# Tuning a minibinder against a phage head-tail connector protein

The target is the phage gp6-like head-tail connector protein from Clostridium perfringens.

Target sequence: MKSNLDSVKDYLRIEDNDEDIQILSLIQASKLYLKNAGVPEREDDELYNLVIKMLVSSMYENKSSGNPSFCLSLQSLITQLSCSGGSKDENKP

Starting binder: NNAGASGAESENQRAFNKAVWDNMKIILRNLIEIAEERGIDSSPLRKLLKKLEEADENGEWEKLFQKKIREHMRVLKEFQKALKAQ

Folding the sequences together gives this model.
């Protein structure tokens, strides 16, 4: 948890501690989202941790605009994580 | 034709926003316990939690998402200040 917070803050270029609880909330939400999408928690997986950072960044930057970019590159990375879990990869059209 | 790519992104974004929404309730419940243990006023946390639960029951969570995210951030910031004052 603490290393995830520091990593996400570095990714977002946040230096103070004023939003630590909010960032932790978004990290937990990102993990929940991935779990619901079939990607269980993989704290030692660099791609998993990158996707966490990207999901948090998407929501953090969206807090005032309302239209976050859940872009094609993020979808591709989530698909790659799902495929490394090893189920229907070869049947995918 | 931008709807095709936008549609897939919108569905993923909606699912992510729902996870954020549900997690906001989890965080508030945890902070209420901490507040009461520490003698910190839990009323702002409880009021927001009730609003989130009502929005779920009314099917309004998507429309209220941005306003409640901002309210959640404000309430958590005030709570963090109260914790540091301990």
């Amino acid at each position: 948890m603490k290393s995830n917070l520091d990593s996400v803050k570095d990714y977002l270029r946040i230096e103070d501690n004023d939003e630590d609880i909010q960032i932790l909330s978004l990290i937990q939400a990102s993990k929940l989202y991935l779990k619901n999408a079939g990607v269980p928690e993989r704290e030692d997986d660099e791609l998993y941790n990158l996707v966490i950072k990207m999901l948090v960044s998407s929501m953090y930057e969206n807090k005032s605009s309302g239209n976050p970019s859940f872009c094609l590159s993020l979808q591709s990375l989530i698909t790659q994580l799902s495929c490394s879990g090893g189920s229907k990869d070869e049947n995918k059209p | 034709n931008n709807a095709g790519a936008s549609g897939a992104e919108s569905e993923n974004q909606r699912a992510f926003n729902k996870a954020v929404w549900d997690n906001m309730k989890i965080i508030l419940r945890n902070l209420i316990e901490i507040a009461e243990e520490r003698g910190i006023d839990s009323s702002p946390l409880r009021k927001l939690l009730k609003k989130l639960e009502e929005a779920d029951e009314n099917g309004e969570w998507e429309k209220l998402f941005q306003k409640k995210i901002r309210e959640h951030m404000r309430v958590l910031k005030e709570f963090q200040k109260a914790l540091k004052a301990q």

No binding was measured, and every structure and outcome here is a computed prediction.

## Trial 1: I27T

Binder I27, on helix 1, rests against target S25. The model says I27T greatly strengthens the interface, so it enters the parent sequence. Threonine keeps the contact and adds a hydrogen bond to S25, probably suiting that serine better than a purely greasy neighbor does.

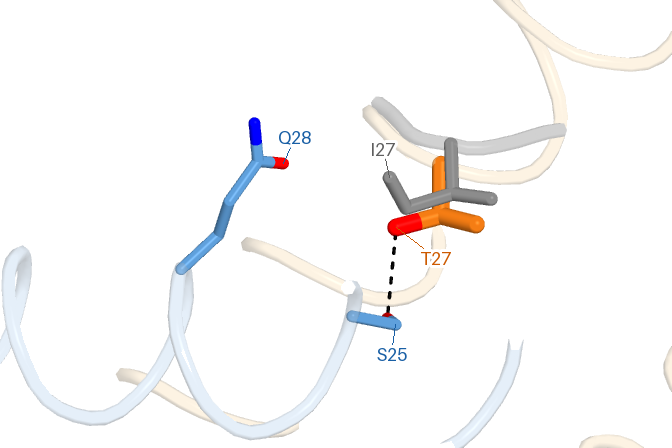
I27T beside target S25 and Q28, with the old side chain gray, the new one orange and target residues blue. These views use one predicted model apiece and draw its polar contacts as dashes; the description keeps to bonds found in a majority of the models.

## Trial 2: L83F

Binder L83, on helix 3, only grazes target I21. L83F is predicted to weaken binding sharply and is dropped. The model cannot place this variant reliably, so there are no new contacts to interpret.

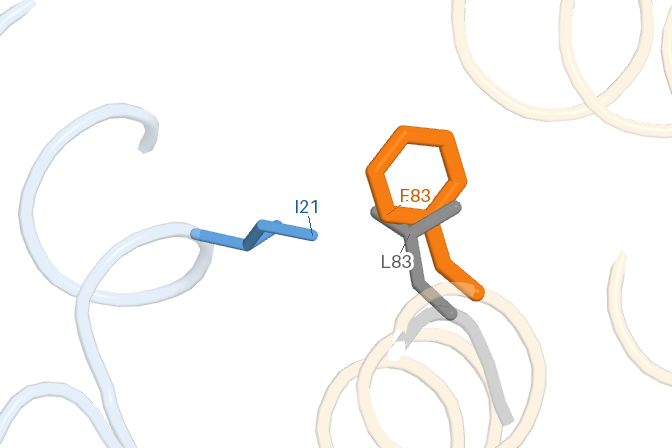
L83F near target I21.

## Trial 3: Q13L

On helix 1, binder Q13 lies against target P68 and hydrogen-bonds to its backbone. The predicted change in binding for Q13L is a large decrease, and the parent sequence stands. Leucine just brushes P68, and a distant salt bridge between binder K84 and target D18 disappears. The exposed backbone of this loop likely needs a polar partner.

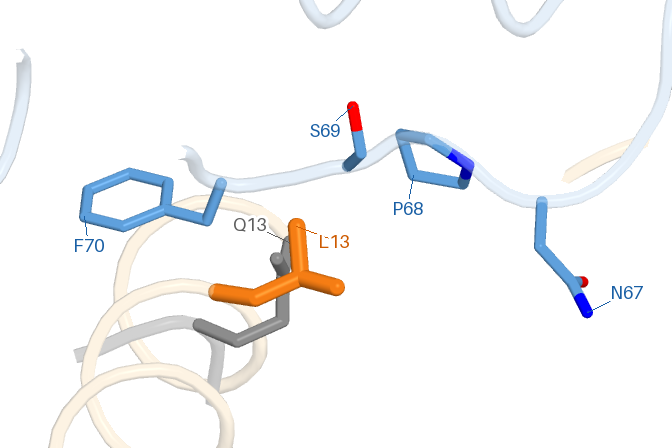
Q13L beside target loop residues N67 to F70.

## Trial 4: A19Y and L83F

Binder A19, on helix 1, sits against target L32 and Y33, while binder L83 skims target I21. There is reason to expect that A19Y with L83F makes binding much weaker, so neither is kept. No dependable bound structure emerges. Tyrosine may overcrowd the alanine's space, but L83F alone could account for the loss.

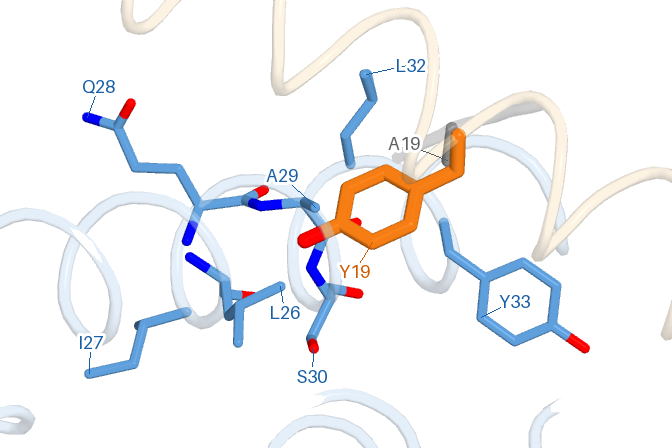
A19Y overlaid on the parent's pose, near target A29, L32 and Y33.

## Trial 5: K77A

Binder K77, on helix 3, forms a salt bridge with target E19. What K77A does to predicted binding is reduce it greatly, so lysine stays. Alanine retains only a faint contact with target Q22, and packing is lost between binder F16 and target F70, and between binder I69 and target M59. Removing a positive charge beside an acidic loop is a plausible cause.

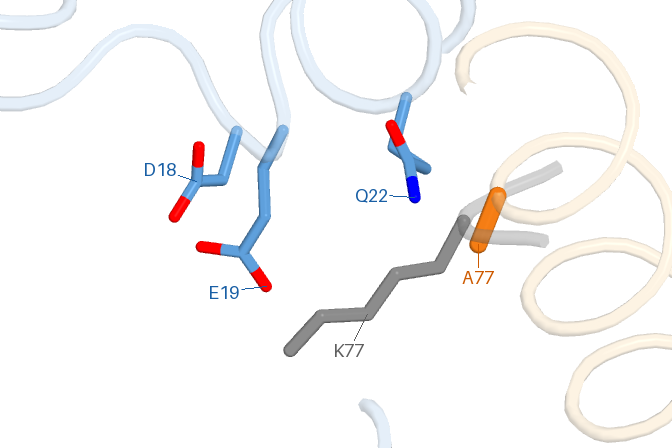
K77A with target D18, E19 and Q22.

## Trial 6: N12R

Binder N12, on helix 1, hydrogen-bonds to target Y33 and leans on target F70. The binder bearing N12R falls far below the parent sequence in the model and is set aside. Arginine keeps F70 and reaches target Q75, bonding to its backbone. However, the Y33 bond goes, as does binder I69's contact with target M59, and here those losses may outweigh the gain.

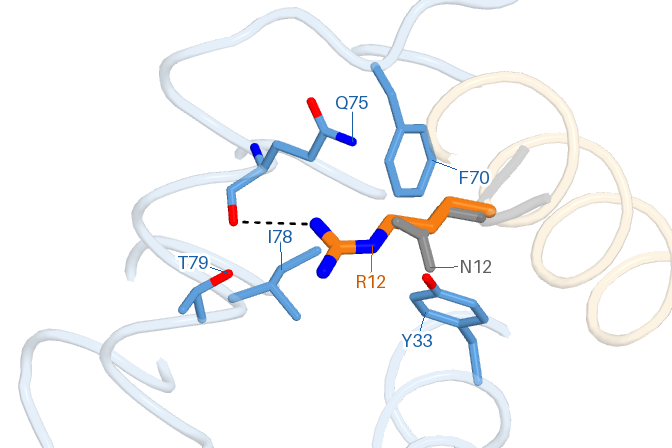
N12R among target Y33, F70 and Q75.

## Trial 7: N23Y

Binder N23, on helix 1, hydrogen-bonds to the side chain and backbone of target S25 and nestles against target Q28 and A29. The model says N23Y severely weakens the interface, so asparagine remains. The variant has no trustworthy docked position. A bulky ring probably cannot reproduce a compact amide's bonds so close to the target helix.

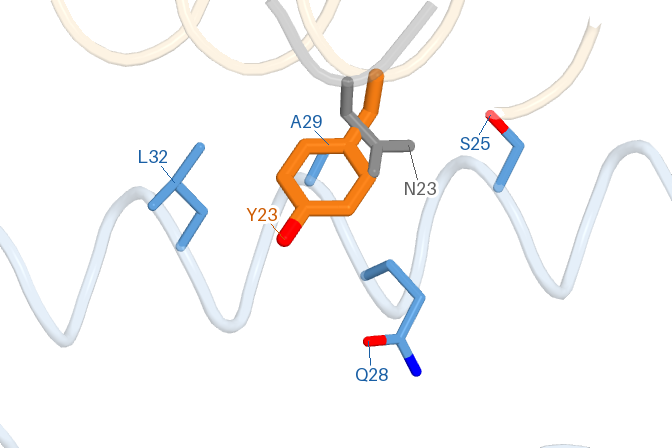
N23Y beside target S25, Q28, A29 and L32.

## Trial 8: Q66P

Binder Q66, on helix 3, contacts G66 in a target loop. Q66P is predicted to strengthen binding and joins the parent sequence. Proline lightly touches target K63, S65 and G66, while binder I69 loses its packing against target M59. These contacts do not explain the gain, though proline's rigidity might favor a useful local backbone shape.

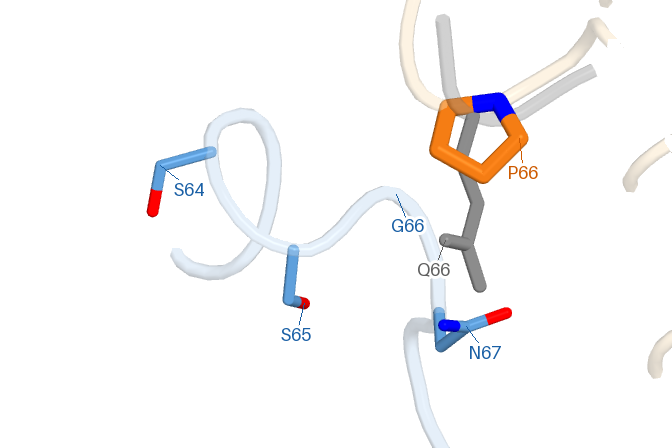
Q66P alongside target S64 to N67.

## Trial 9: F65Y and K77S

On helix 3, binder F65 presses against target M59, and binder K77 now only grazes target D18 and Q22. The computed effect of F65Y with K77S is a large drop in binding, so both are discarded. Tyrosine finds no stable partner, and serine scarcely reaches Q22. An added hydroxyl beside the methionine or the lost positive charge could be responsible, but this trial cannot separate them.

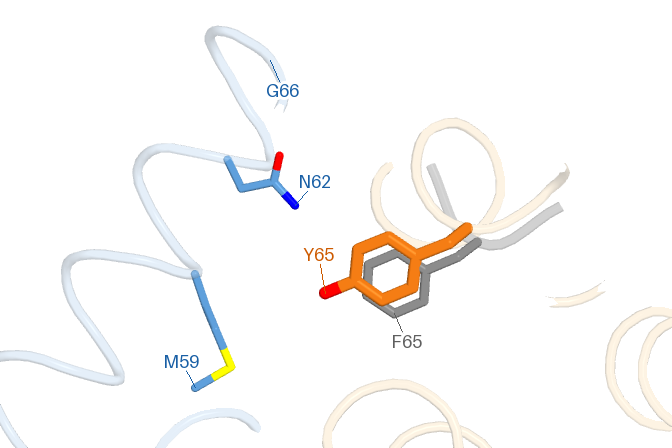
F65Y near target M59, N62 and G66.

## Trial 10: T27I

Binder T27 hydrogen-bonds to target S25, and T27I restores the starting residue. There is reason to expect weaker binding from this mutation, so threonine is retained. Isoleucine still touches S25 but cannot bond to it, which supports the idea that the hydroxyl matters.

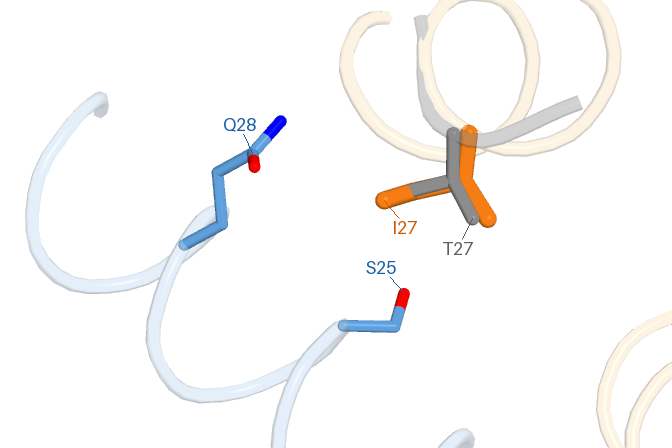
T27I next to target S25 and Q28.

## Trial 11: L83F

Binder L83 still makes glancing contact with target I21, now in a parent sequence carrying P66. What L83F does to modelled binding is cut it sharply, and leucine stays. Phenylalanine holds no consistent target contact, although binder I69 regains its packing against target M59. The contacts leave the size of the loss unexplained.

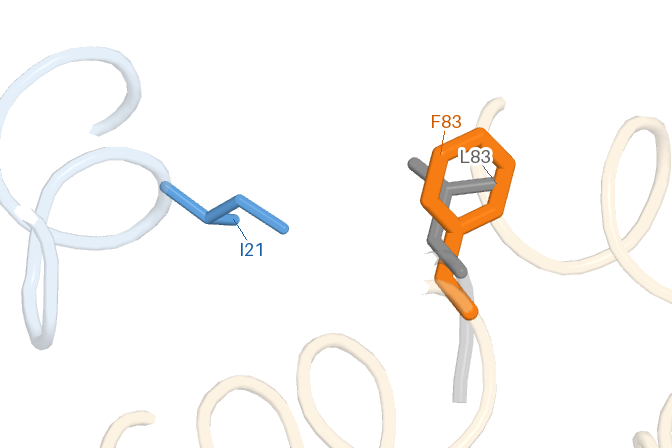
L83F with target I21.

## Trial 12: Q13F and L76P

Binder Q13 hydrogen-bonds to the backbone of target P68 and F70, while binder L76, on helix 3, lies against target I21 and Q22. The binder bearing Q13F and L76P is predicted to do far worse than the parent sequence and is rejected. The model settles on no reliable complex. Phenylalanine cannot make glutamine's bonds, and proline may distort the helix, so either could contribute.

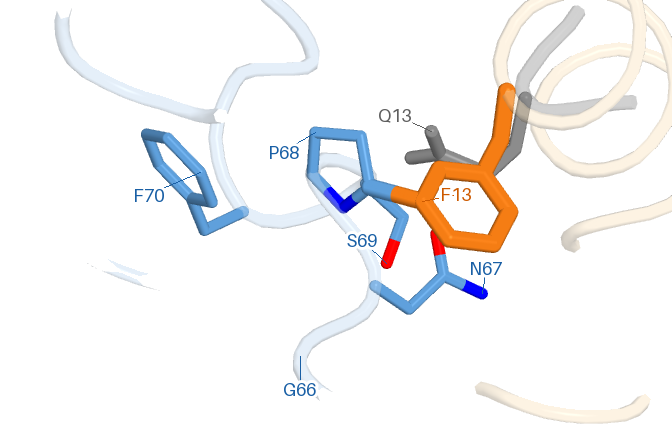
Q13F beside target G66 to F70.

## Trial 13: Q13F

Here Q13F comes alone, replacing the binder glutamine that bonds to the target's P68 and F70 backbone. The model says it greatly weakens the interface, leaving the parent sequence in place. The ring contacts target C71 instead, and binder N23 loses a hydrogen bond to target Q28. As with leucine, hydrophobic contact seems a poor substitute for bonding to this loop.

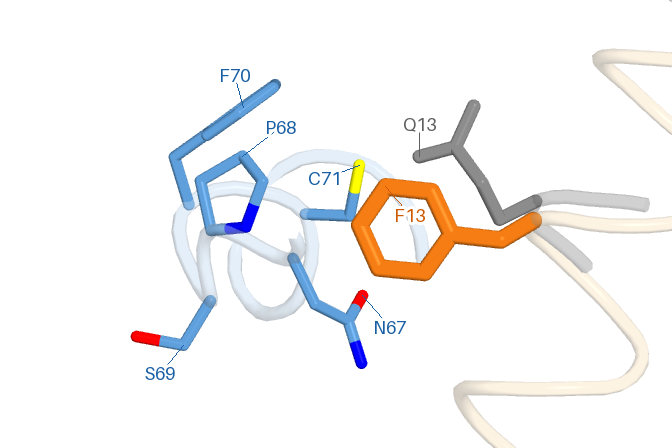
Q13F with target P68, F70 and C71.

## Trial 14: Q80N

Binder Q80, on helix 3, hydrogen-bonds to the backbone of target N17, D20 and I21 and rests on I21. Q80N is predicted to leave binding about unchanged and is not carried forward. Asparagine still touches I21 and bonds to the backbone of target N17 and D18. The shorter amide apparently does a similar job with partly different partners.

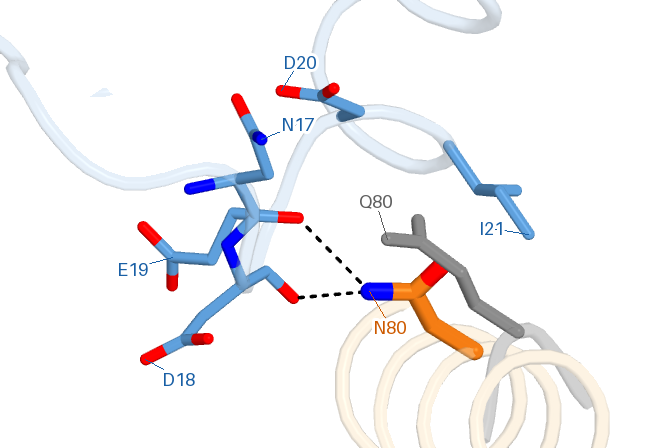
Q80N along target N17 to I21.

## Trial 15: N12R and I69F

Binder N12 now touches only target F70, and binder I69, on helix 3, sits loosely by target M59, K63 and G66. The predicted change in binding for N12R with I69F is an increase, and both enter the parent sequence.

Arginine contacts target F70 and Q75, while phenylalanine settles against target L26, M59, K63 and G66. Binder F65 shifts from target M59 to P68, and binder R70 engages target S65. Binder A15 and V20 lose contact with target Y33 and A29, respectively. Since N12R alone fared poorly, the ring filling a loosely packed patch is the likelier explanation, though I69F has not been tested by itself.

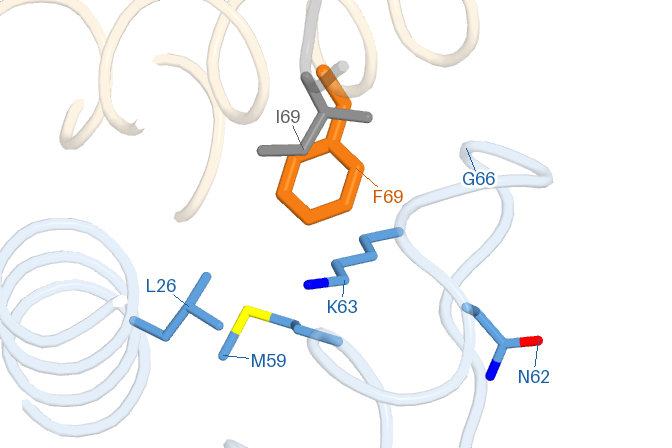
I69F among target L26, M59, K63 and G66.

## Trial 16: R12A

Binder R12 lies against target F70 and Q75. There is reason to expect that R12A makes binding neither stronger nor weaker, and the parent sequence keeps arginine. Alanine holds on to F70 alone. The reach to Q75 therefore looks dispensable, which again points toward I69F as the source of the previous gain.

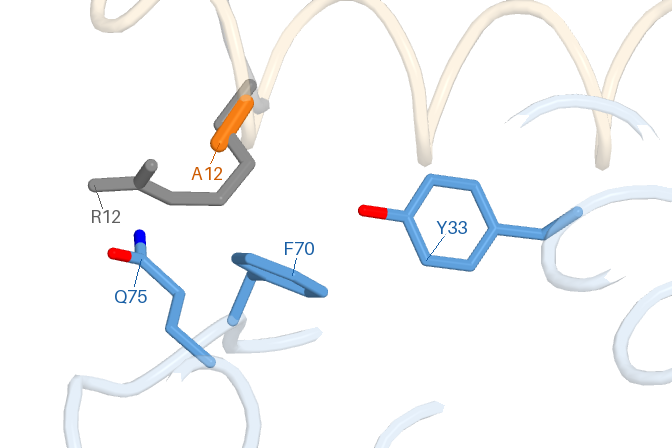
R12A near target Y33, F70 and Q75.

## Trial 17: F16Y and R70H

Binder F16, on helix 1, is surrounded by target Y33, L55, M59, P68 and F70. Binder R70, on helix 3, touches target S64 and S65 and bonds to the S65 backbone. What F16Y with R70H does to predicted binding is reduce it, so neither is adopted.

Tyrosine hydrogen-bonds to target S30 and the L55 backbone but leaves P68, and histidine keeps only S64. Binder R12 moves to target I78 and T79, while hydrogen bonds from binder Q13 to target P68 and from binder M73 to target Q22 vanish. The new bonds may not repay this disruption, and neither mutation can be blamed alone.

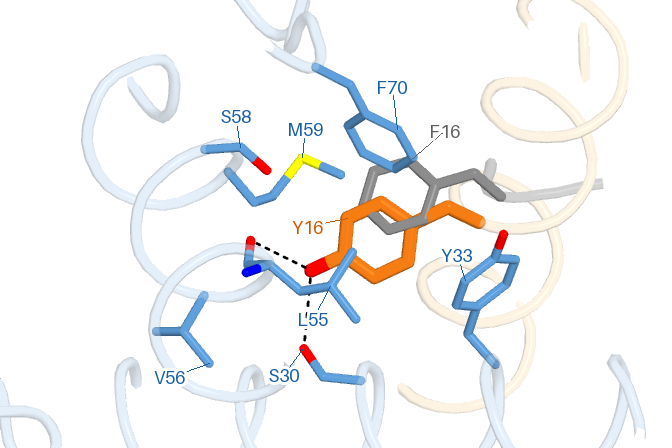
F16Y among target S30, Y33, L55, M59 and F70.

## The resulting design

The best design carries N12R, I27T, Q66P and I69F. It is predicted to bind far better than the start, with a confidently modelled interface.

Final sequence: NNAGASGAESERQRAFNKAVWDNMKITLRNLIEIAEERGIDSSPLRKLLKKLEEADENGEWEKLFPKKFREHMRVLKEFQKALKAQ

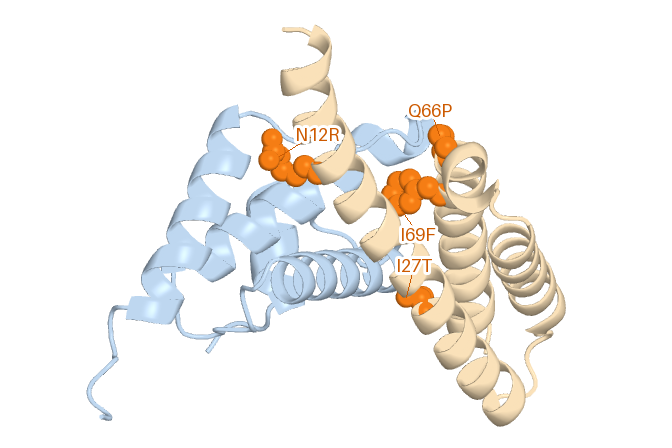
The final complex, with the target pale blue, the binder pale orange and side chains that differ from the start as orange spheres.

## What this target wants

The predictions favor a hydrophobic center flanked by polar contacts. Binder F16, V20 and F69 gather around target M59, with an aromatic ring apparently suiting position 69. Binder M73 extends the packing to target L26, and binder L76 and F79 cover target I21.

Along helix 1, the model prefers hydrogen-bonding side chains: glutamine at 13 for the target's P68 loop, and compact asparagine and threonine at 23 and 27 for target S25. Binder position 12 accepts arginine or alanine once F69 is present. On helix 3, it favors proline at 66, either amide at 80, and lysines at 77 and 84 facing target E19 and D18.

The predictions argue against greasy or aromatic replacements at binder positions 13, 23 and 27, removing the charge at 77, and phenylalanine at 83. Tyrosine at 16, 19 or 65, histidine at 70 and proline at 76 also warrant caution, although each appears only alongside another mutation.